Stepwise Substitutions in a Nanobody Against a YdcF Family Protein

The target, a YdcF family protein from Myxococcota (possibly one domain of it): MLAPVQTADAIVVLGCPVGPGRQPSPALRRRIELGARAFHEGAAAWIVVSGGMRWGEVAEAPVMREGLLELGVPDEAITMEARSLSTRGNCRLVAPIVRARGGRRVMVATCHWHLPRAMAGFRRVGLEPVPPPSAWLVGPPARPEQRAREWLAGWVDAAIARISPPTGP

The starting nanobody binder, numbered sequentially like the target: EVQLVESGGGLVQPGGSLRLSCAASGRTLSDFRVGWFRQAPGQEREFVALIMPGGGSTDYSDSAKGRFTISRDNAKNTVYLQMNSLKPEDTGVYFCAAADEEDGDDDYWGQGTQVTVSS

Folding the sequences together gives this model.
Amino acid sequence: MLAPVQTADAIVVLGCPVGPGRQPSPALRRRIELGARAFHEGAAAWIVVSGGMRWGEVAEAPVMREGLLELGVPDEAITMEARSLSTRGNCRLVAPIVRARGGRRVMVATCHWHLPRAMAGFRRVGLEPVPPPSAWLVGPPARPEQRAREWLAGWVDAAIARISPPTGP
Amino acid sequence: EVQLVESGGGLVQPGGSLRLSCAASGRTLSDFRVGWFRQAPGQEREFVALIMPGGGSTDYSDSAKGRFTISRDNAKNTVYLQMNSLKPEDTGVYFCAAADEEDGDDDYWGQGTQVTVSS
């Protein structure tokens, strides 16, 4: 059931590695489920799945599309970005897709402790990222070393953006 | 945080063998998916092989199957790529990468080691 006023112009599901046999990792499965939930709750009528062939000869985006289809998201609502190889690449390559439909505001479906860095990346490319409601974010709590790493990685990403243009692996 | 250092590259004749090493510091690689990638001049980086955490299941690109073997030595916190029957097409910089299966946003990359196969 869709609400009369959508929260975002698009939901963006960020990919992560797929395993042998096209099996989504536990993290990827959680992101697919989050994206599907956001769609069914009416956050946006459009989903962009973003992730390329980072870890094999199968791009992450088709695996995400298949998972969304299984969860009842219509194929017409799904757009694939299948070339990105990094979080910066996700942001760089999703931005023109969203803008081509006149969008700006994106709900970012990713793991909860990585959400601040992903949102900062989308801001850097001129989009307006929003987080999903905290009640929808599931998964293990961040370990202290993960929290410290995310904080440091955010500073490194910001420093690289300041002195050089974004590049992917 | 994990840091990866590749070694073992070099110049080899066609049909020869090399063993690449990816040594890690910071965290144990046993918790990570680890992969080897390569990049030839003017080409995009391409997948070569991966080894999963836990039971250590593996996967290979079509060009690597039957010739290359990825393996893991947890005591040394090192992942290897044994490359046999090398061809000139295998020439490139070989990179090691690691990713946490539960945390899909952080890939760690080494700086690469050059492999040159020429007659």

All structures and effects of substitutions described here were predicted by computer, and none was measured.

1. The first step was E101→F in the binder's CDR3, where the glutamate only grazed target S25, P26 and A27. The substitution was predicted to be deleterious. The variant could not be placed reliably on the target, so its contacts were unknown, but a bulky aromatic ring may have suited this spot poorly.

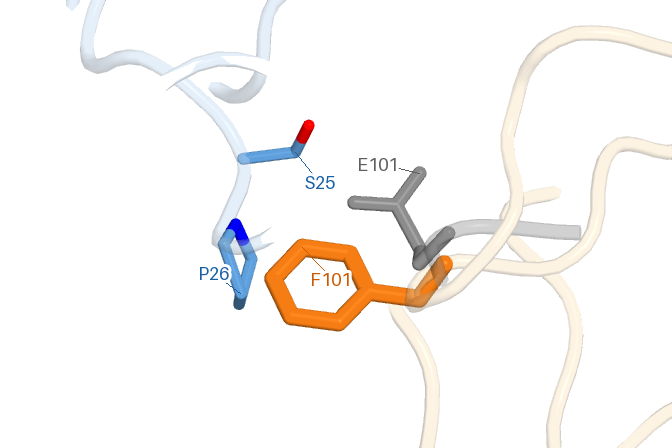
E101→F near target S25 and P26, with the old side chain gray, the new one orange and target residues blue. These views use one predicted model apiece and draw its polar contacts as dashes; the description keeps to bonds found in a majority of the models.

2. E102→G + D103→V + G104→S changed the middle of CDR3. Binder E102 had rested on target P26 and held R30 by a salt bridge and a backbone hydrogen bond; D103 had lain against target W113, and G104 had brushed C16, P17, A27 and R31. Computed binding went down, leaving no dependable pose. Removing negative charges from an arginine-rich site was a plausible cause, though the substitutions could not be judged separately.

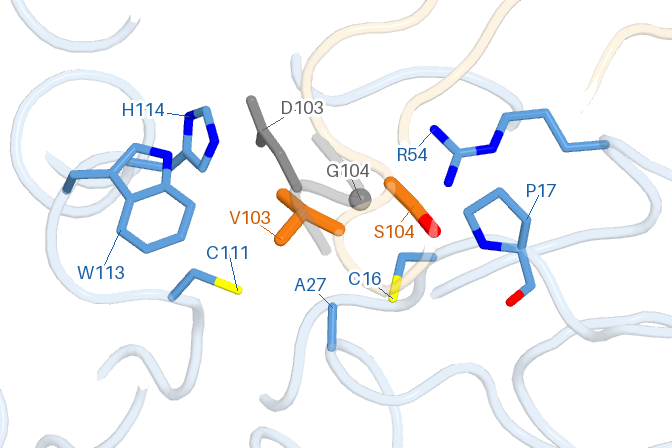
D103→V and G104→S overlaid on the earlier pose, near target C16, P17, A27 and W113.

3. R33→L + E101→A followed. Binder R33, in CDR1, had packed against target P17 and W55 and hydrogen-bonded to the backbone of V18, while E101 had only skimmed target S25 to A27. The pair underperformed in silico, and its placement was uncertain. A leucine side chain cannot donate a hydrogen bond, which may have contributed.

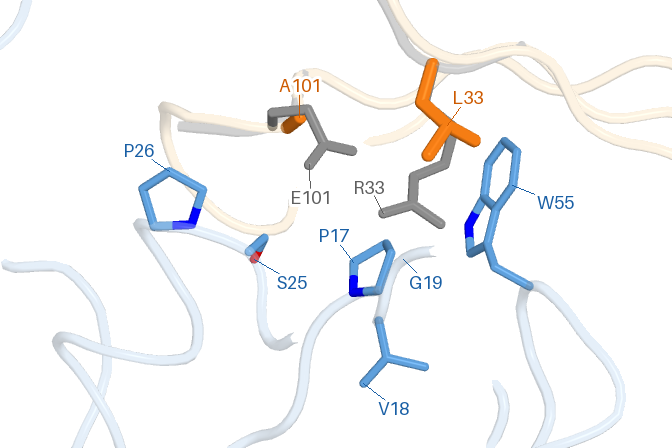
R33→L and E101→A superimposed on the earlier pose, with target P17, V18, S25, P26 and W55.

4. R33→I + D103→E replaced the same binder arginine, the partner of target P17, V18 and W55, and lengthened the acid lying against target W113. The combination was expected to hurt. No clear binding geometry emerged; isoleucine also lacks arginine's hydrogen-bond donors, but the glutamate could have shared the blame.

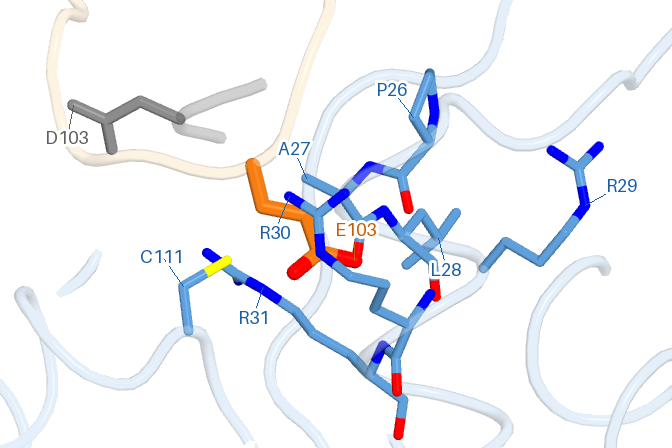
D103→E set onto the earlier pose, near target P26 to R31.

5. G104→D + Y108→A altered the CDR3 glycine that lightly touched target C16, P17, A27 and R31, and the tyrosine that packed against and hydrogen-bonded to target R149. Computed binding fell, and the complex was poorly defined. Either losing the tyrosine's ring and hydroxyl or crowding the glycine's position could have explained this.

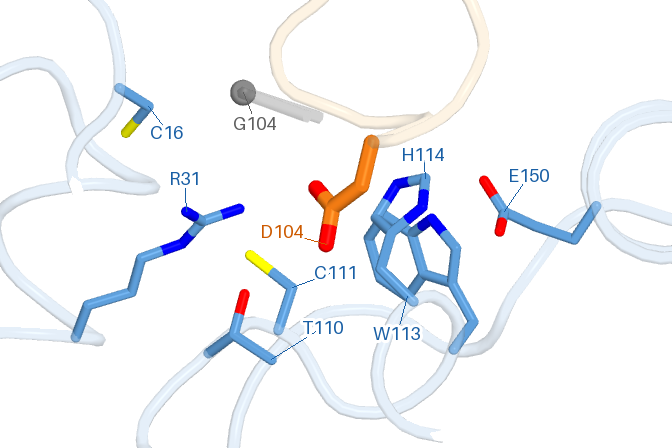
G104→D overlaid on the earlier pose, among target C16, R31, C111 and W113.

6. In R27→W + A97→I, the binder's CDR1 arginine had sat near the like charges of target R143 and R149, and its CDR3 alanine had packed on target W55. The step was predicted to be deleterious, with no trustworthy pose. Any relief of repulsion was apparently outweighed, perhaps because the larger side chains did not fit. The starting sequence remained the best design so far.

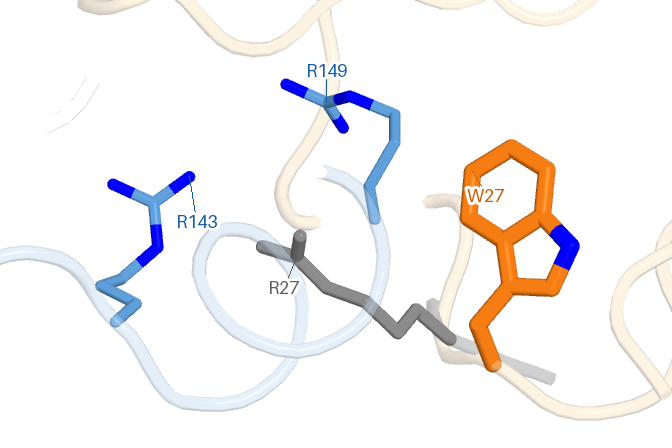
R27→W beside target R143 and R149.

7. S57→L + E101→D changed a CDR2 serine that grazed target P20 and shortened the CDR3 glutamate at the edge of target S25, P26 and A27. The variant outperformed the start in silico and became the best design so far. Binder D101 packed on target S25 and formed a main-chain hydrogen bond with A27, while L57 found no consistent partner and E102 lost its salt bridge to target R30. The shorter acid may have let the loop settle closer, although its effect was not isolated.

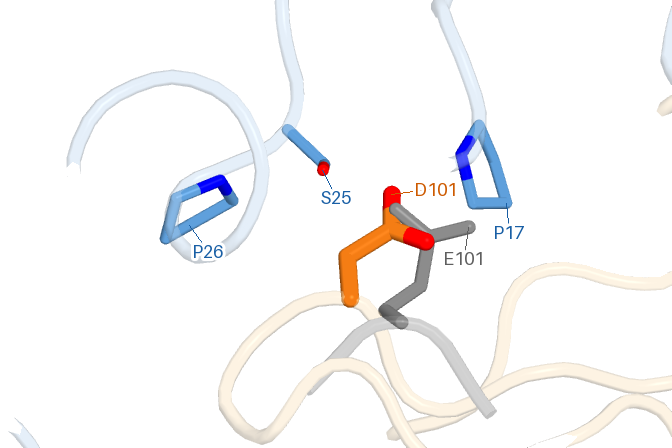
E101→D near target P17, S25 and P26.

8. D101→Y + D105→Q + D107→F replaced three CDR3 aspartates. Binder D101 had engaged target S25 and A27; D105, in this design, had paired with target R143 and R149 and leaned on Q146; and D107 had paired with target R54 while touching and hydrogen-bonding to W55. Computed binding dropped sharply, and no pose was credible. Stripping so much complementary charge while adding bulk was the likely reason.

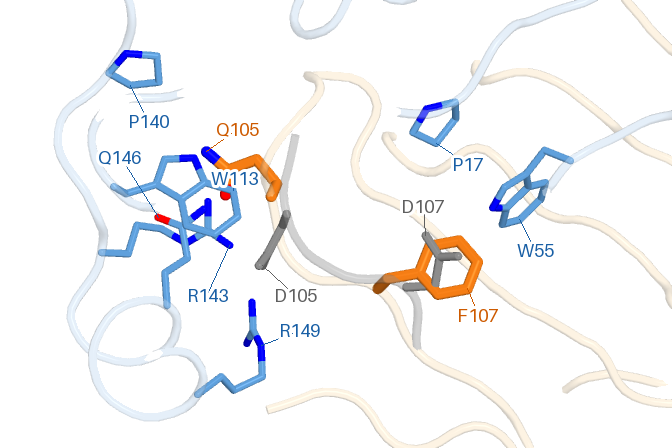
D105→Q and D107→F laid over the earlier pose, with target W55, R143, Q146 and R149.

9. G104→N was tested alone, at a binder glycine now in faint contact with target A27, R31 and W113. It was expected to hurt, and the variant's position was unresolved. Together with the serine and aspartate variants, this suggested that the loop needed glycine's small size or backbone freedom.

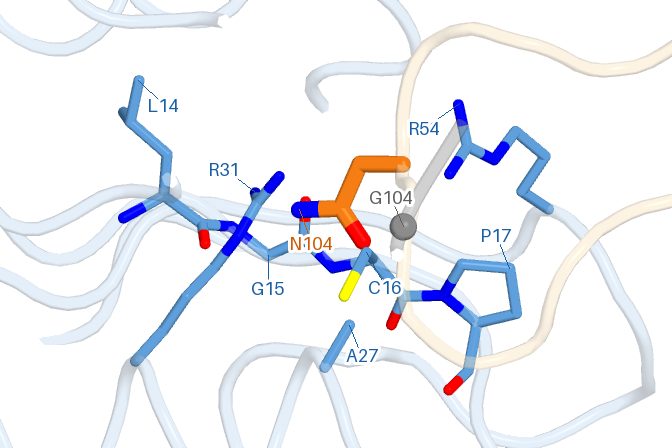
G104→N superimposed on the earlier pose, near target C16, P17, A27 and R31.

10. R33→Q put a shorter, neutral side chain in place of the binder arginine that lay on target P17 and W55 and bonded to the V18 backbone. It underperformed badly in silico, without a reliable pose. Glutamine can donate hydrogen bonds, so polarity alone seemed insufficient. Arginine's reach, charge or flat guanidinium group probably mattered, consistent with the leucine and isoleucine variants.

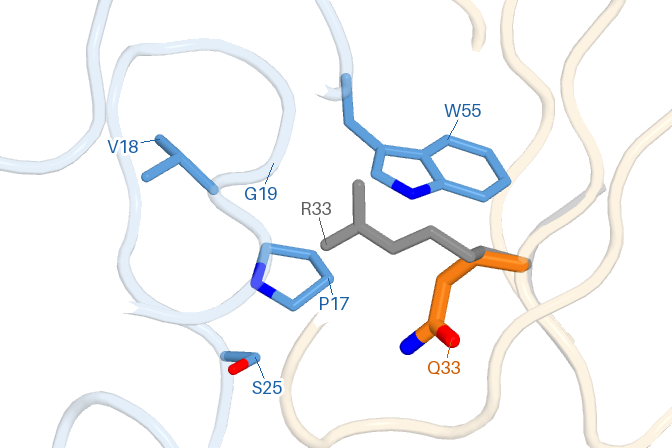
R33→Q overlaid on the earlier pose, with target P17, V18 and W55.

11. D101→S removed the carboxylate from the binder residue that rested on target S25 and shared a main-chain hydrogen bond with A27. This was predicted to be strongly deleterious, and the placement became doubtful. Serine could in principle have made the same backbone bond, so the contacts did not fully explain the loss. Across the residues tried here, shortness and negative charge appeared to be favored together.

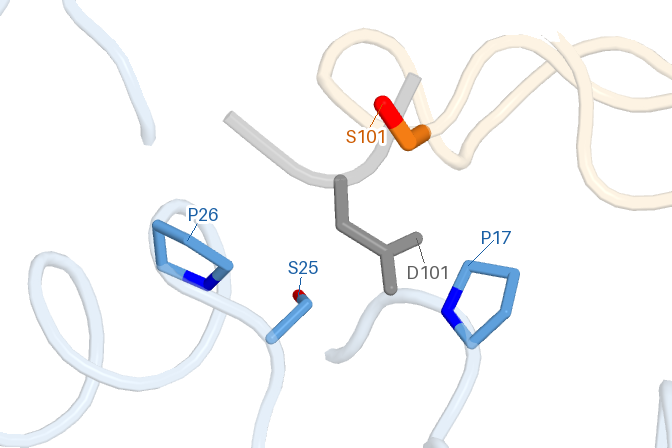
D101→S next to target P17, S25 and P26.

12. G35→R + L50→Q changed a CDR1 glycine that just reached target W55 and a CDR2 leucine that packed on target P20. Computed binding went down steeply, with no convincing arrangement of the chains. Arginine may have crowded the tryptophan, and glutamine may have been a poorer partner for the nonpolar proline ring.

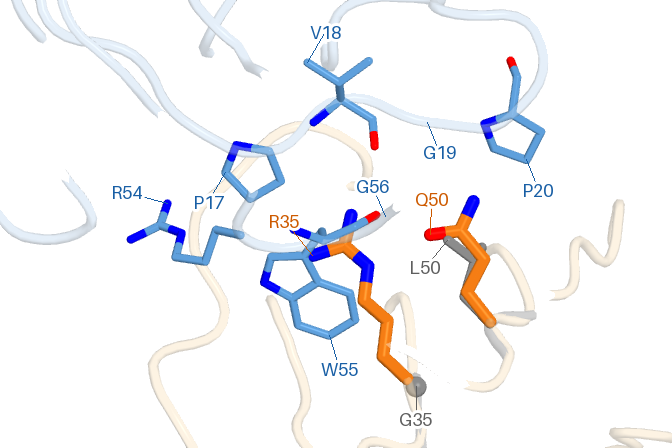
G35→R and L50→Q set onto the earlier pose, near target P20 and W55.

13. G35→F + L50→R + D105→R revisited the binder positions beside target W55 and P20, and reversed the charge of the aspartate paired with target R143 and R149. The set was expected to hurt greatly, and it gave no dependable pose. Repulsion between arginines, crowding and lost nonpolar packing were all possible causes.

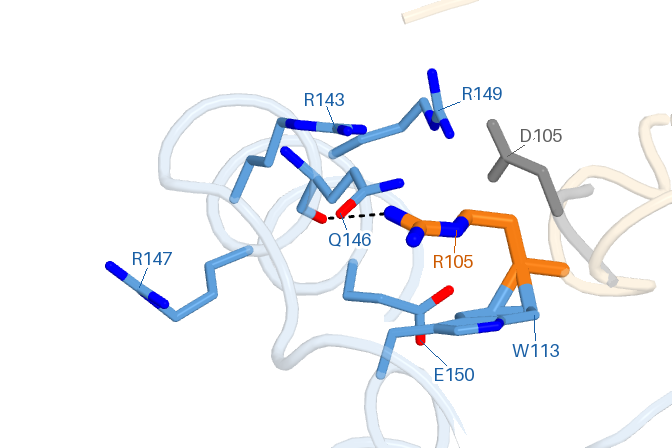
D105→R among target W113, R143, Q146 and R149.

14. D103→S replaced a CDR3 aspartate that now made a backbone hydrogen bond to target W113 and a salt bridge with R143. The substitution was predicted to be beneficial and was carried into the best design so far. Binder S103 kept the bond to W113 but gave up the salt bridge, so the contacts did not account for the gain. A small, neutral, polar residue may have eased repulsion within the acidic loop, a role less suited to the glutamate or nonpolar valine tried earlier in combinations.

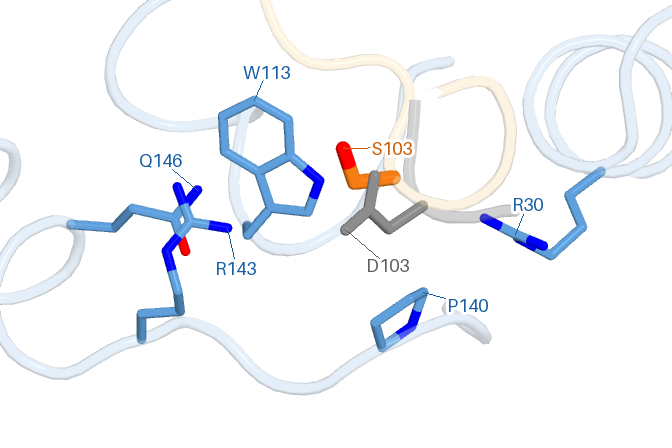
D103→S with target R30, W113, R143 and Q146.

15. V34→R + L57→R + D105→T spanned all three CDRs. In the best design so far, binder V34 grazed target W55, L57 had come to pack on target P20, and D105 only brushed target W113 and Q146. Computed binding went up, and all three substitutions were kept. Binder T105 packed against target W113 and Q146, whereas R34 and R57 only skimmed W55 and P20, respectively. Binder D100 gained a hydrogen bond to target Q146, and E1 lost a salt bridge to target R149. Threonine, more compact than the glutamine and arginine tried before, may have fitted better, but no single substitution could be credited.

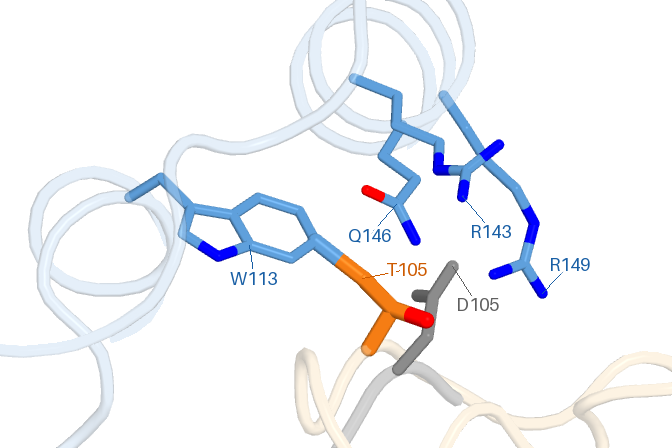
D105→T near target W113, R143, Q146 and R149.

16. D100→I exchanged the CDR3 aspartate hydrogen-bonded to target Q146 for a branched hydrocarbon. The variant underperformed by a wide margin in silico and could not be positioned with confidence. Isoleucine's side chain cannot accept a hydrogen bond and offers no charge to the nearby target R143, which probably mattered.

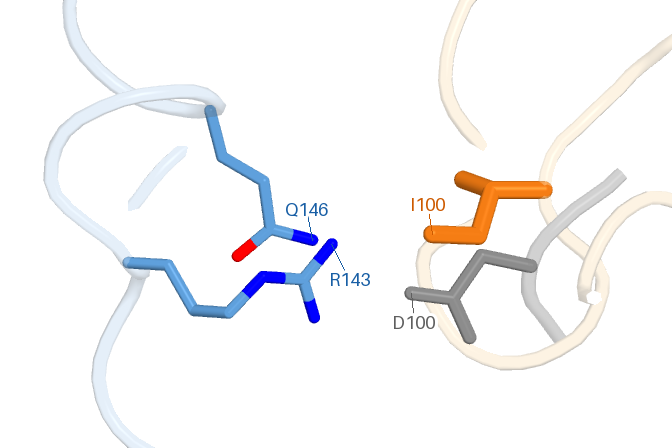
D100→I beside target R143 and Q146.

17. D100→G removed the side chain of that same binder partner of target Q146. It was predicted to be strongly deleterious, again with an uncertain pose. Since glycine adds no bulk, the two results at this position pointed to loss of the carboxylate more than to crowding.

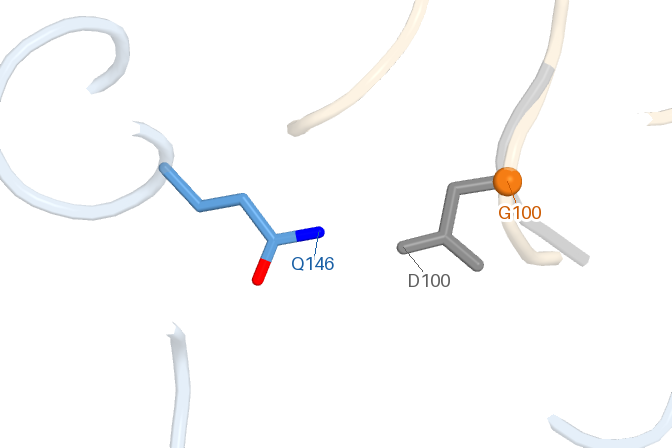
D100→G laid over the earlier pose, with target Q146.

18. G35→W placed the largest side chain at the binder glycine bordering target W55. Computed binding fell sharply, and no reliable complex was obtained. In line with the arginine and phenylalanine variants, this suggested that the glycine left room for the target's tryptophan.

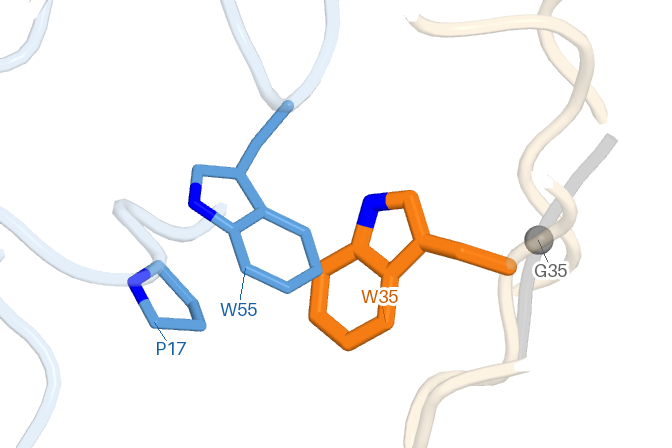
G35→W near target P17 and W55.

The best design overall came from step 15 and differed from the start by V34→R + S57→R + E101→D + D103→S + D105→T. It far outperformed the start in silico, although its interface was predicted with only moderate confidence.

Its sequence: EVQLVESGGGLVQPGGSLRLSCAASGRTLSDFRRGWFRQAPGQEREFVALIMPGGGRTDYSDSAKGRFTISRDNAKNTVYLQMNSLKPEDTGVYFCAAADDESGTDDYWGQGTQVTVSS

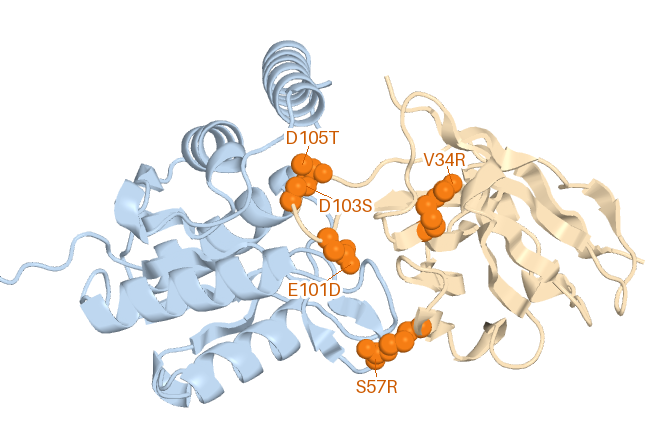
The whole final complex, with the target pale blue, the binder pale orange and the side chains that differ from the start as orange spheres.

The predictions favored a binder that enclosed target W55 without crowding it. Binder F37, F47, L50, A97 and A99 supplied aromatic and aliphatic packing, D107 added a hydrogen bond, and G35 seemed to leave space. Binder R33 both lay against W55 and reached the backbone of target V18, while the nonpolar L50 and M52 covered target P20. Several of these positions were never varied alone, so their roles rested mainly on the modelled structure.

Along the target's arginine-rich helices, the predictions favored a CDR3 with selectively placed acids and small residues between them. Aspartate was preferred at binder position 100, bonded to target Q146, and at 101, against target S25 and A27. Binder D106 paired with target R117, Y108 lay on target R149, and E102 and G104 made backbone hydrogen bonds to target R30 and R31, respectively. Small, neutral, polar residues suited binder positions 103 and 105, with serine finally bonded to target Q146 and threonine packed on W113 and Q146, so more negative charge was not always better. The changes to avoid, by these predictions, were bulk at binder position 35, a side chain at 104, and loss of R33, D100 or D101.